Mutating a minibinder against a Bdellovibrionales DUF11 protein

The starting design was a 65-residue minibinder that lay with one strand and one helix against its target, a DUF11 domain-containing protein from unclassified Bdellovibrionales.

Starting design: MKKSEALEEVEKLFREALKIAVKNGITELEYAIREKDGKLIFTITFTDKNGKKKTVEFEFPLTPN

Target sequence: MLTILFLTALAGSLPLQTAQGASCQGVFLRQHGPTSVSPDQILSYKIQVVNEGACNLEGVQVTDYIPRRTVYREGQPTPSQVPVNSQEPRSHLPVHQVVWKDVSLPANGSTASFEVKVMVLPPGKRTITDTSCVEHPNLVRTCNTIDLWVNE

Folding the sequences together gives this model.
């Protein structure tokens, strides 16, 4: 008798909805780009943030960390923040951020789209890596990494 | 499996998919990672040599916490 009541009380205290992390669900990144690019050429890639969830989100931040040994050229729509120390195409620049602040992601299947263009520096015959992240106080911070091949 | 472990597997799969795509003349990839119904879902979409759009999907069951 007592053992059965104790187990029932424990089960009743663990509801069906054990939520983890943020209060909003269903936001993810979708990315599109070339498989390869040659040195000294422009690499263009797209980042999409998809909200399949039920939360209307305002004030979302999207950040793209451009690949090492690339030089920022352009972001669309116009970014809120771009690398401030972009230099000559042949310089060795650190990994830089392209930031879009105050992004709106309405619920139920909305998509926000971003495009980045960078100049790819030598050498070739290497893999370069781009990382993109989406942030909001009601989301678990989500980051995706893409690789691309730099030809000889 | 843990989410971090599944994400590591996704990174390995993506690197292999990139090698295969380059070798077979695939010039563009679209991909997404999303979490749904206790699974991590990795999706790759491309256009094959015949001009047909193809989608390949990988699922990784996640353990709670």
């Amino acid at each position: 008798m007592l053992t059965i009541l104790f187990l029932t009380a424990l089960a009743g205290s663990l509801p069906l909805q054990t939520a983890q992390g943020a209060s909003c669900q269903g936001v993810f990144l979708r990315q599109h780009g070339p498989t390869s690019v040659s040195p000294d050429q422009i690499l263009s890639y797209k980042i999409q943030v998809v909200n399949e969830g039920a939360c209307n989100l305002e004030g979302v931040q999207v950040t793209d960390y451009i690949p090492r040994r690339t030089v920022y050229r352009e972001g669309q729509p116009t970014p809120s923040q771009v690398p401030v120390n972009s230099q000559e195409p042949r310089s060795h620049l650190p990994v830089h951020q392209v930031v879009w602040k105050d992004v709106s992601l309405p619920a139920n299947g909305s998509t926000a789209s971003f495009e980045v263009k960078v100049m790819v520096l030598p050498p070739g015959k290497r893999t370069i890596t781009d990382t993109s992240c989406v942030e909001h106080p009601n989301l678990v911070r989500t980051c995706n990494t893409i690789d691309l091949w730099v030809n000889e | 499996m843990k989410k971090s472990e599944a994400l590591e597997e996704v990174e390995k799969l993506f690197r292999e998919a990139l090698k295969i795509a380059v070798k077979n003349g695939i010039t563009e990839l679209e991909y997404a990672i999303r979490e749904k119904d206790g699974k991590l879902i990795f999706t790759i979409t491309f256009t094959d040599k015949n001009g047909k759009k193809k989608t390949v999907e990988f699922e990784f069951p996640l353990t709670p916490n």

The binder's first strand paired with a target strand through backbone hydrogen bonds, from binder Leu29 to target Gly33 and from binder Tyr31 to target Gln31. The preceding loop, at Ile26 and Thr27, hydrogen bonded to target Thr35. Farther along the strand, binder Ala32 rested on target Phe28 and Arg30, and binder Arg34 formed a salt bridge with target Glu52. The first helix laid Phe14, Arg15, Leu18 and Val22 across the target's Thr35 and its strand from Ile146 to Leu148.

Structures and outcomes alike came from computation, with no assay behind them. Each mutant was made from and compared with the template, meaning the best design up to that point.

1. F14Y, in the first helix, left the prediction about level. Binder Phe14 had rested against target Ile146 and Asp147. Tyrosine kept that packing and added a hydrogen bond to the backbone of Asp147, while binder Arg15 stopped packing against the same residue. The hydroxyl brought no net gain, and the starting design remained the template.

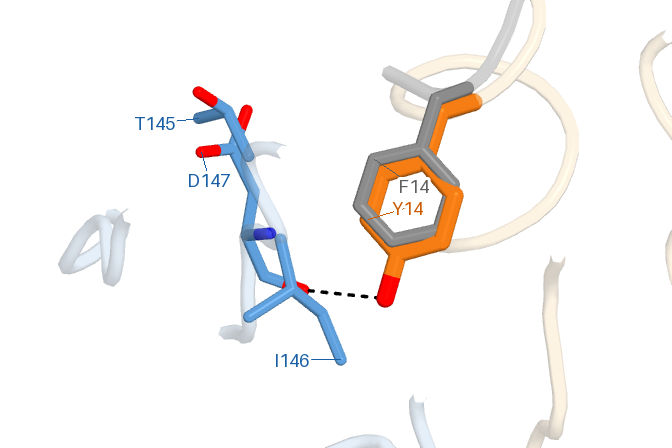
F14Y beside target Thr145, Ile146 and Asp147, with the old side chain in gray, the new one in orange and target residues in blue. Dashes in these pictures mark polar contacts in a single prediction; some don't hold up in repeat predictions, and the text doesn't count them.

2. A32S, in the first strand, had a neutral predicted effect. The binder shifted on the target, but serine lay against target Phe28 and Arg30 as alanine had. A small polar group appeared to fit beside the ring and the arginine without finding a hydrogen-bond partner on the target. Ala32 was kept.

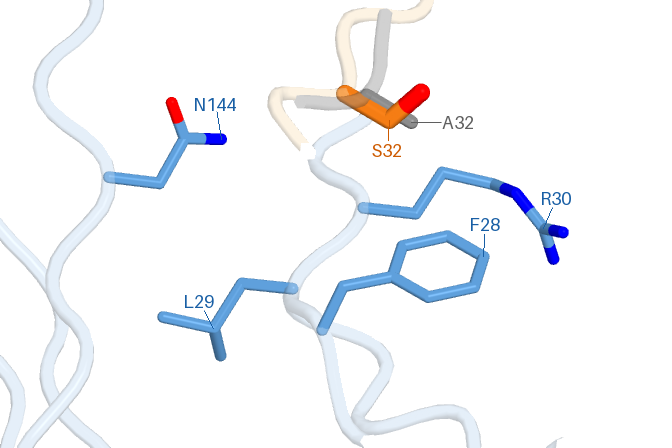
A32S with target Phe28, Leu29, Arg30 and Asn144.

3. I33N came out neither ahead nor behind in the prediction. Binder Ile33, in the first strand, had packed against target Asn144, and asparagine hydrogen bonded to it instead. Amides pair readily, but both must give up bonds to water, which may explain the even trade. The template was unchanged.

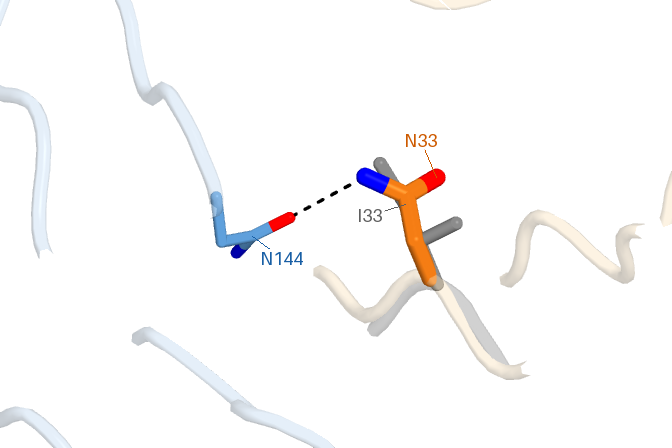
I33N next to target Asn144.

4. With I33L, the prediction was essentially unchanged. Where isoleucine had rested on target Asn144, leucine only grazed it and target Phe28 and Leu29. Elsewhere, binder Val22 gained contact with target Trp149, and binder Tyr31 with target Asn144. These gains may have offset the looser local fit, and the mutation was not kept.

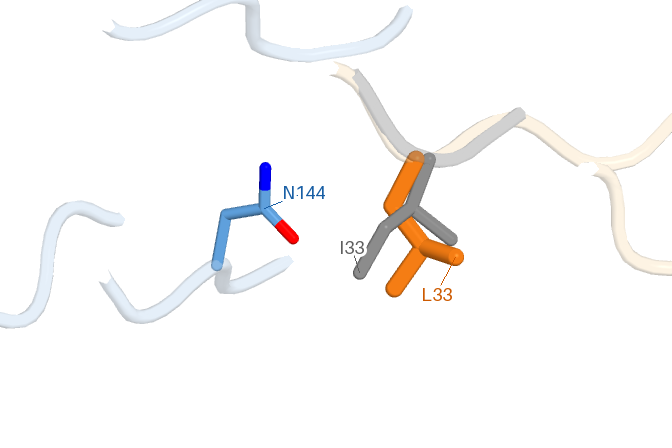
I33L and target Asn144.

5. L18G, in the first helix, came out far behind in the prediction. Binder Leu18 had spanned target Thr35, Asp147 and Leu148, linking two separate stretches of the target chain, whereas glycine made no lasting contact. The binder moved, bringing its Ala21 onto target Thr35 and its Glu28 onto target His32, but this did not compensate. Lost packing was the likely cause, perhaps compounded by glycine's tendency to loosen a helix. Leu18 stayed.

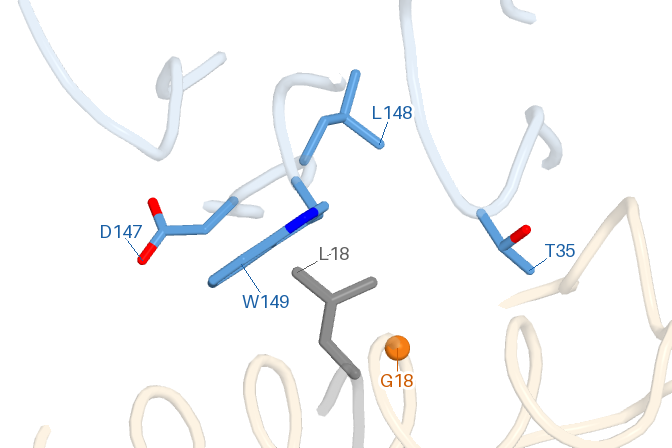
L18G among target Thr35, Asp147, Leu148 and Trp149.

6. The predicted effect of L18S was strongly negative. Serine gave up leucine's packing and merely brushed target Thr35 and Trp149. The binder also shifted, and its Glu11 came near the like charge of target Asp147. Together with the glycine mutant, this suggested that the site needed a nonpolar side chain long enough to reach across it. The template kept leucine.

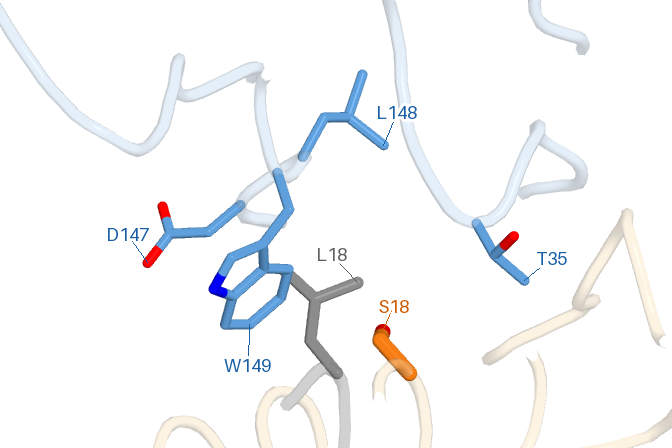
L18S with target Thr35, Asp147, Leu148 and Trp149.

7. N65S, at the binder's C-terminus, made no real difference to the prediction. Neither asparagine nor serine held a contact with the target from this loop position. Binder Glu28 picked up packing against target His32 without evident benefit, and the mutation was set aside.

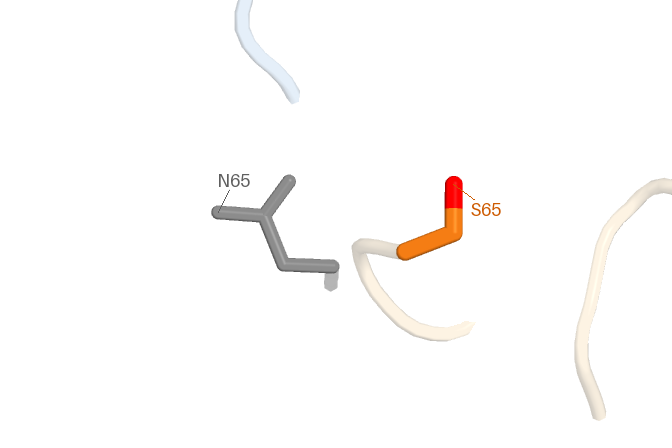
N65S, with the old binder laid onto the new pose and no target residue near enough to draw.

8. F14K came out ahead in the prediction. Phenylalanine had lain against target Ile146 and Asp147. Lysine instead hydrogen bonded to target Asn144 and Thr145, including the backbone of Thr145. As the binder resettled, its Glu28 met target His32, its Arg15 stopped packing against target Asp147, and its Glu11 approached that same acidic residue. A flexible chain ending in an amine probably suited this polar stretch better than either aromatic ring, since tyrosine's hydrogen bond farther along had given no gain. This mutant became the template.

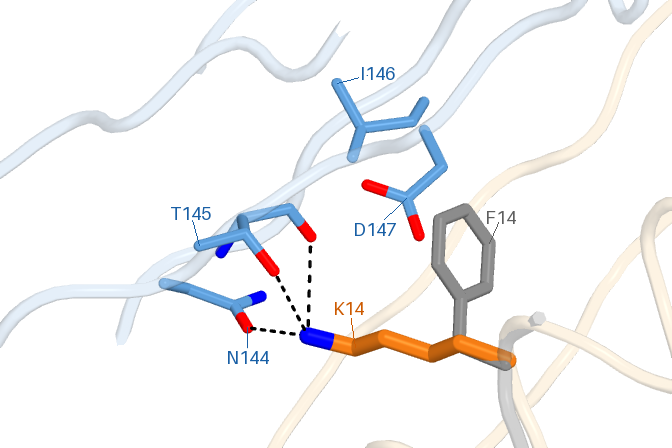
F14K along target Asn144, Thr145, Ile146 and Asp147.

9. R34K, in the first strand, drew level with the new template in the prediction. Although the binder shifted, lysine preserved both of arginine's roles, lying against target Phe28 and forming a salt bridge with target Glu52. Both residues offer a long aliphatic stem and a positive tip, which seemed to be sufficient. Arg34 was retained.

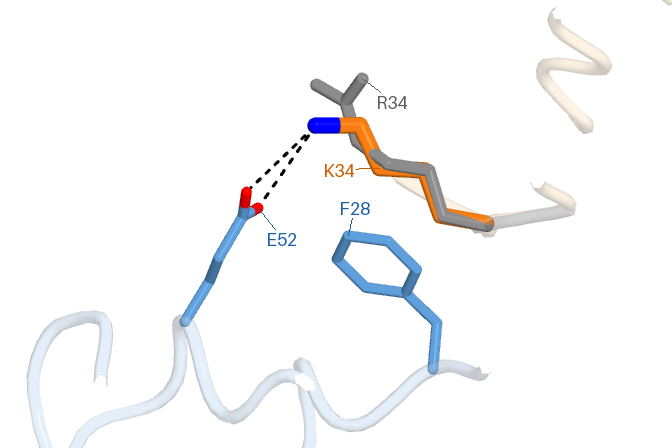
R34K with target Phe28 and Glu52.

10. For T27P, in the loop before the first strand, the predicted effect was negligible. Binder Thr27 had hydrogen bonded to target Thr35 through its backbone, and proline kept those bonds. The pose changed, and binder Glu28 gained contact with target Pro34. The side chain probably mattered little because the main chain made the contacts. Threonine remained in the template.

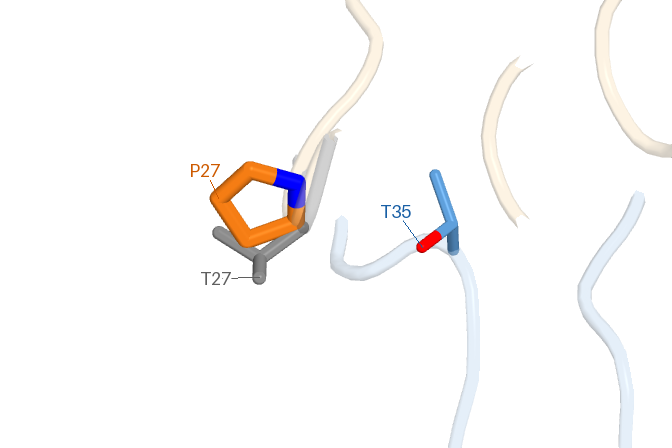
T27P beside target Thr35.

11. R34H fell behind in the prediction. Histidine still lay against target Phe28, but the salt bridge to target Glu52 disappeared and the binder moved. Histidine is shorter than arginine and mostly uncharged at neutral pH. Since lysine had kept the bridge and held level, the missing charge pair was the likely cause. The mutation was dropped.

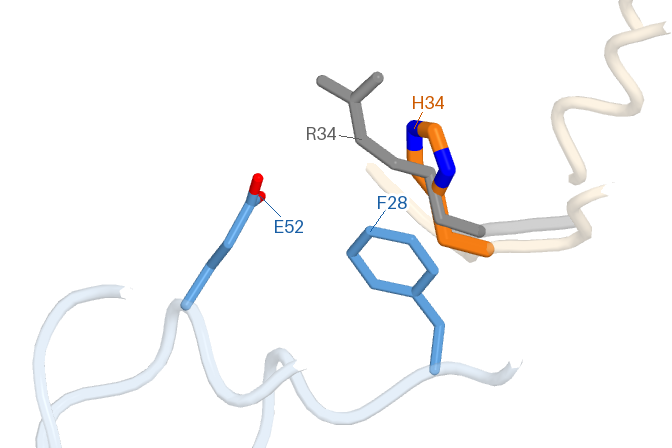
R34H near target Phe28 and Glu52.

12. A32N had a large negative predicted effect. Alanine had touched both Phe28 and Arg30 of the target, while asparagine kept only Phe28, in a shifted pose. Its short amide may have sat awkwardly here without a partner, and asparagine is also a poor strand former. Polarity alone seemed an unlikely explanation, because serine had been tolerated. The template kept Ala32.

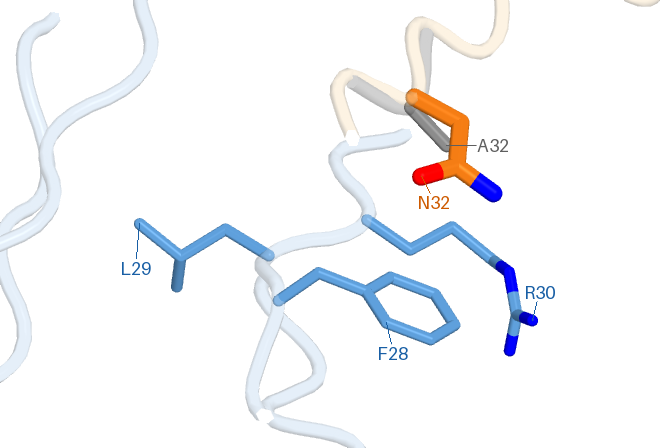
A32N against target Phe28, Leu29 and Arg30.

13. The predicted effect of I33V was positive. Valine packed against target Asn144 just as isoleucine had, so the contacts did not explain the gain. It keeps the beta branching that suits a strand while being one carbon smaller, and the accompanying shift in pose may have reflected a better fit. I33V joined F14K in the template.

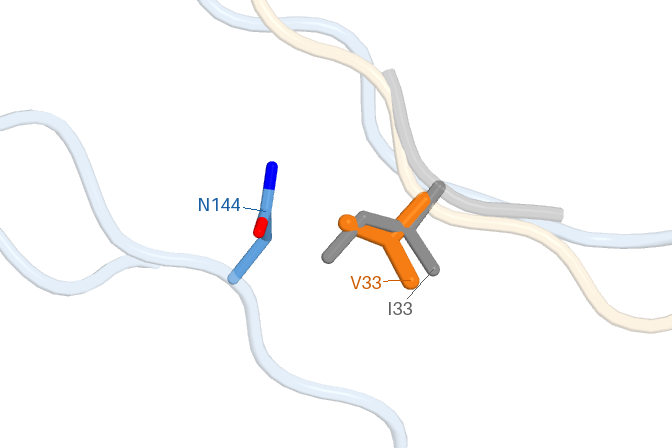
I33V alongside target Asn144.

14. L18F came out behind the template in the prediction. Phenylalanine retained leucine's contacts with target Thr35, Asp147 and Leu148 and also reached target Trp149. Binder Glu11 was no longer close to target Asp147, but binder Val33 lost its packing on target Asn144. The rigid ring may have been too bulky to let helix and strand sit well together, despite touching more of the target itself. Leu18 was kept.

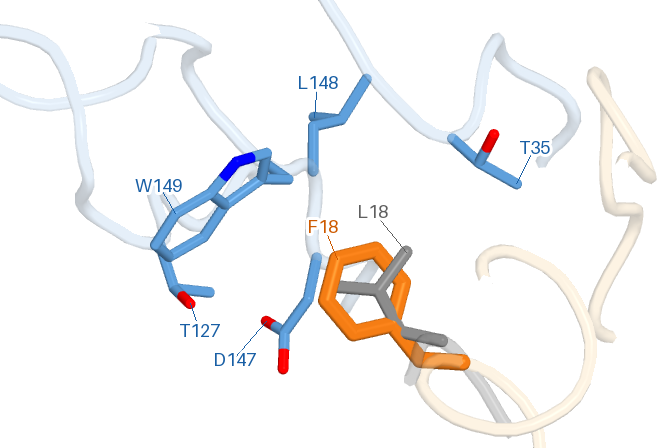
L18F among target Thr35, Thr127, Asp147, Leu148 and Trp149.

15. A32E left the prediction about where it was. Glutamate stayed against target Phe28 and replaced alanine's packing on target Arg30 with a salt bridge. Like serine, and unlike asparagine, it engaged both target residues, which may be why it was tolerated. The charge pair offered no net advantage, and the mutation was not carried forward.

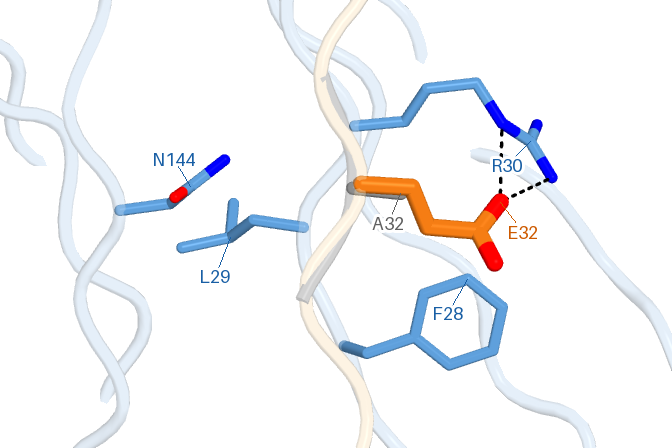
A32E with target Phe28, Leu29, Arg30 and Asn144.

16. Y31V, in the first strand, moved ahead in the prediction. Valine kept tyrosine's backbone hydrogen bonding to target Gln31 and its packing against target Ile146, while binder Val33 lost contact with target Asn144. No new contact accounted for the improvement. The large ring was apparently dispensable, and a compact, beta-branched residue may have supported the strand pairing better. The template now carried F14K, I33V and Y31V.

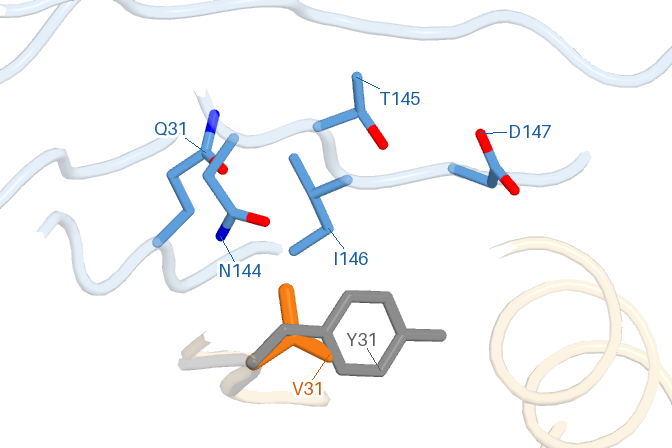
Y31V with target Gln31 and the stretch from Asn144 to Asp147.

17. A32I was neutral in the prediction. Isoleucine covered target Phe28 and Arg30, as alanine had. Binder Val22 and Val33 gained contact with target Trp149 and Asn144, respectively, but binder Glu28 left target Gly33 and binder Glu30 lost the salt bridge it had by then formed with target Arg30. The site evidently had room for a larger residue, with gains and losses seeming to cancel. Alanine stayed.

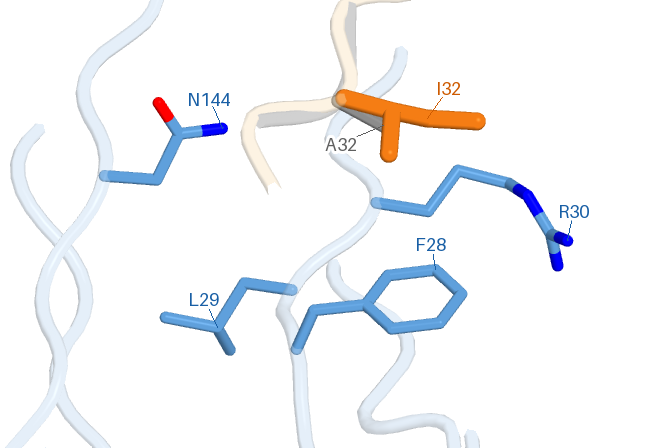
A32I beside target Phe28, Leu29, Arg30 and Asn144.

18. E28Y, in the first strand, produced no clear predicted change. In the template, binder Glu28 hydrogen bonded to target His32 and packed against it and Gly33. Tyrosine gave up the histidine and lay over target Gly33 and Pro34. Ring packing against proline plausibly made up for the lost polar contact, and the template was left as it was.

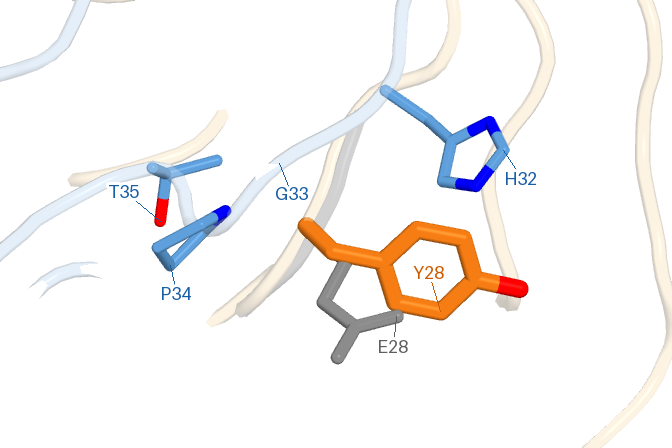
E28Y along target His32, Gly33, Pro34 and Thr35.

19. R34K, made this time on the template with both strand valines, again came out even in the prediction. Lysine reproduced arginine's packing on target Phe28 and its salt bridge with target Glu52. The same outcome in a different background supported the idea that reach and positive charge were what mattered. Arg34 remained.

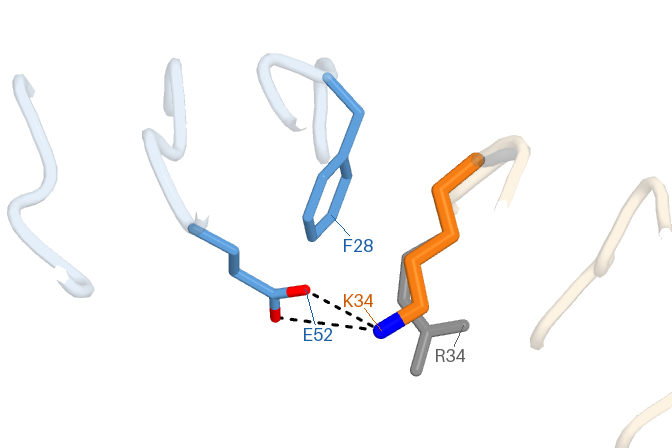
R34K next to target Phe28 and Glu52.

The best design overall was mutant 16, which combined F14K, Y31V and I33V. It came out far ahead of the starting design in the prediction, and its interface was modelled with confidence.

Final design: MKKSEALEEVEKLKREALKIAVKNGITELEVAVREKDGKLIFTITFTDKNGKKKTVEFEFPLTPN

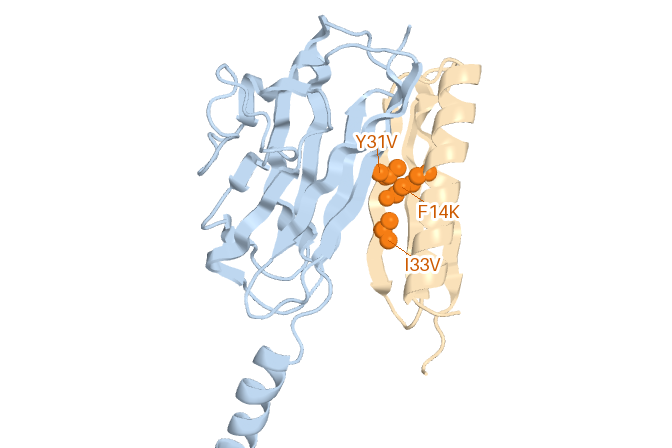
The whole final complex, with the target in pale blue, the binder in pale orange and the side chains that differ from the start as orange spheres.

Against this target, the predictions favored a binder strand paired with the backbone of target Gln31 and Gly33, led in by a loop bonded to target Thr35. Compact, beta-branched valine was preferred at binder positions 31 and 33, although Val33 held no steady target contact in the final model. Binder Glu28 and Glu30 supplied polar partners for target His32 and Arg30, though position 28 also accepted tyrosine, and position 27 accepted proline. Binder position 32 tolerated alanine, serine, glutamate and isoleucine, all of which engaged both target Phe28 and Arg30. Position 34 called for arginine or lysine, able to lie on target Phe28 and reach target Glu52.

On the binder helix, the predictions favored leucine at position 18, spanning target Thr35, Asp147 and Leu148, and lysine at position 14, donating hydrogen bonds to target Asn144 and Thr145. The changes to avoid were glycine, serine or phenylalanine at 18, asparagine at 32 and loss of the long, positive side chain at 34. An extra hydrogen bond, salt bridge or packing contact was not in itself enough to improve predicted binding.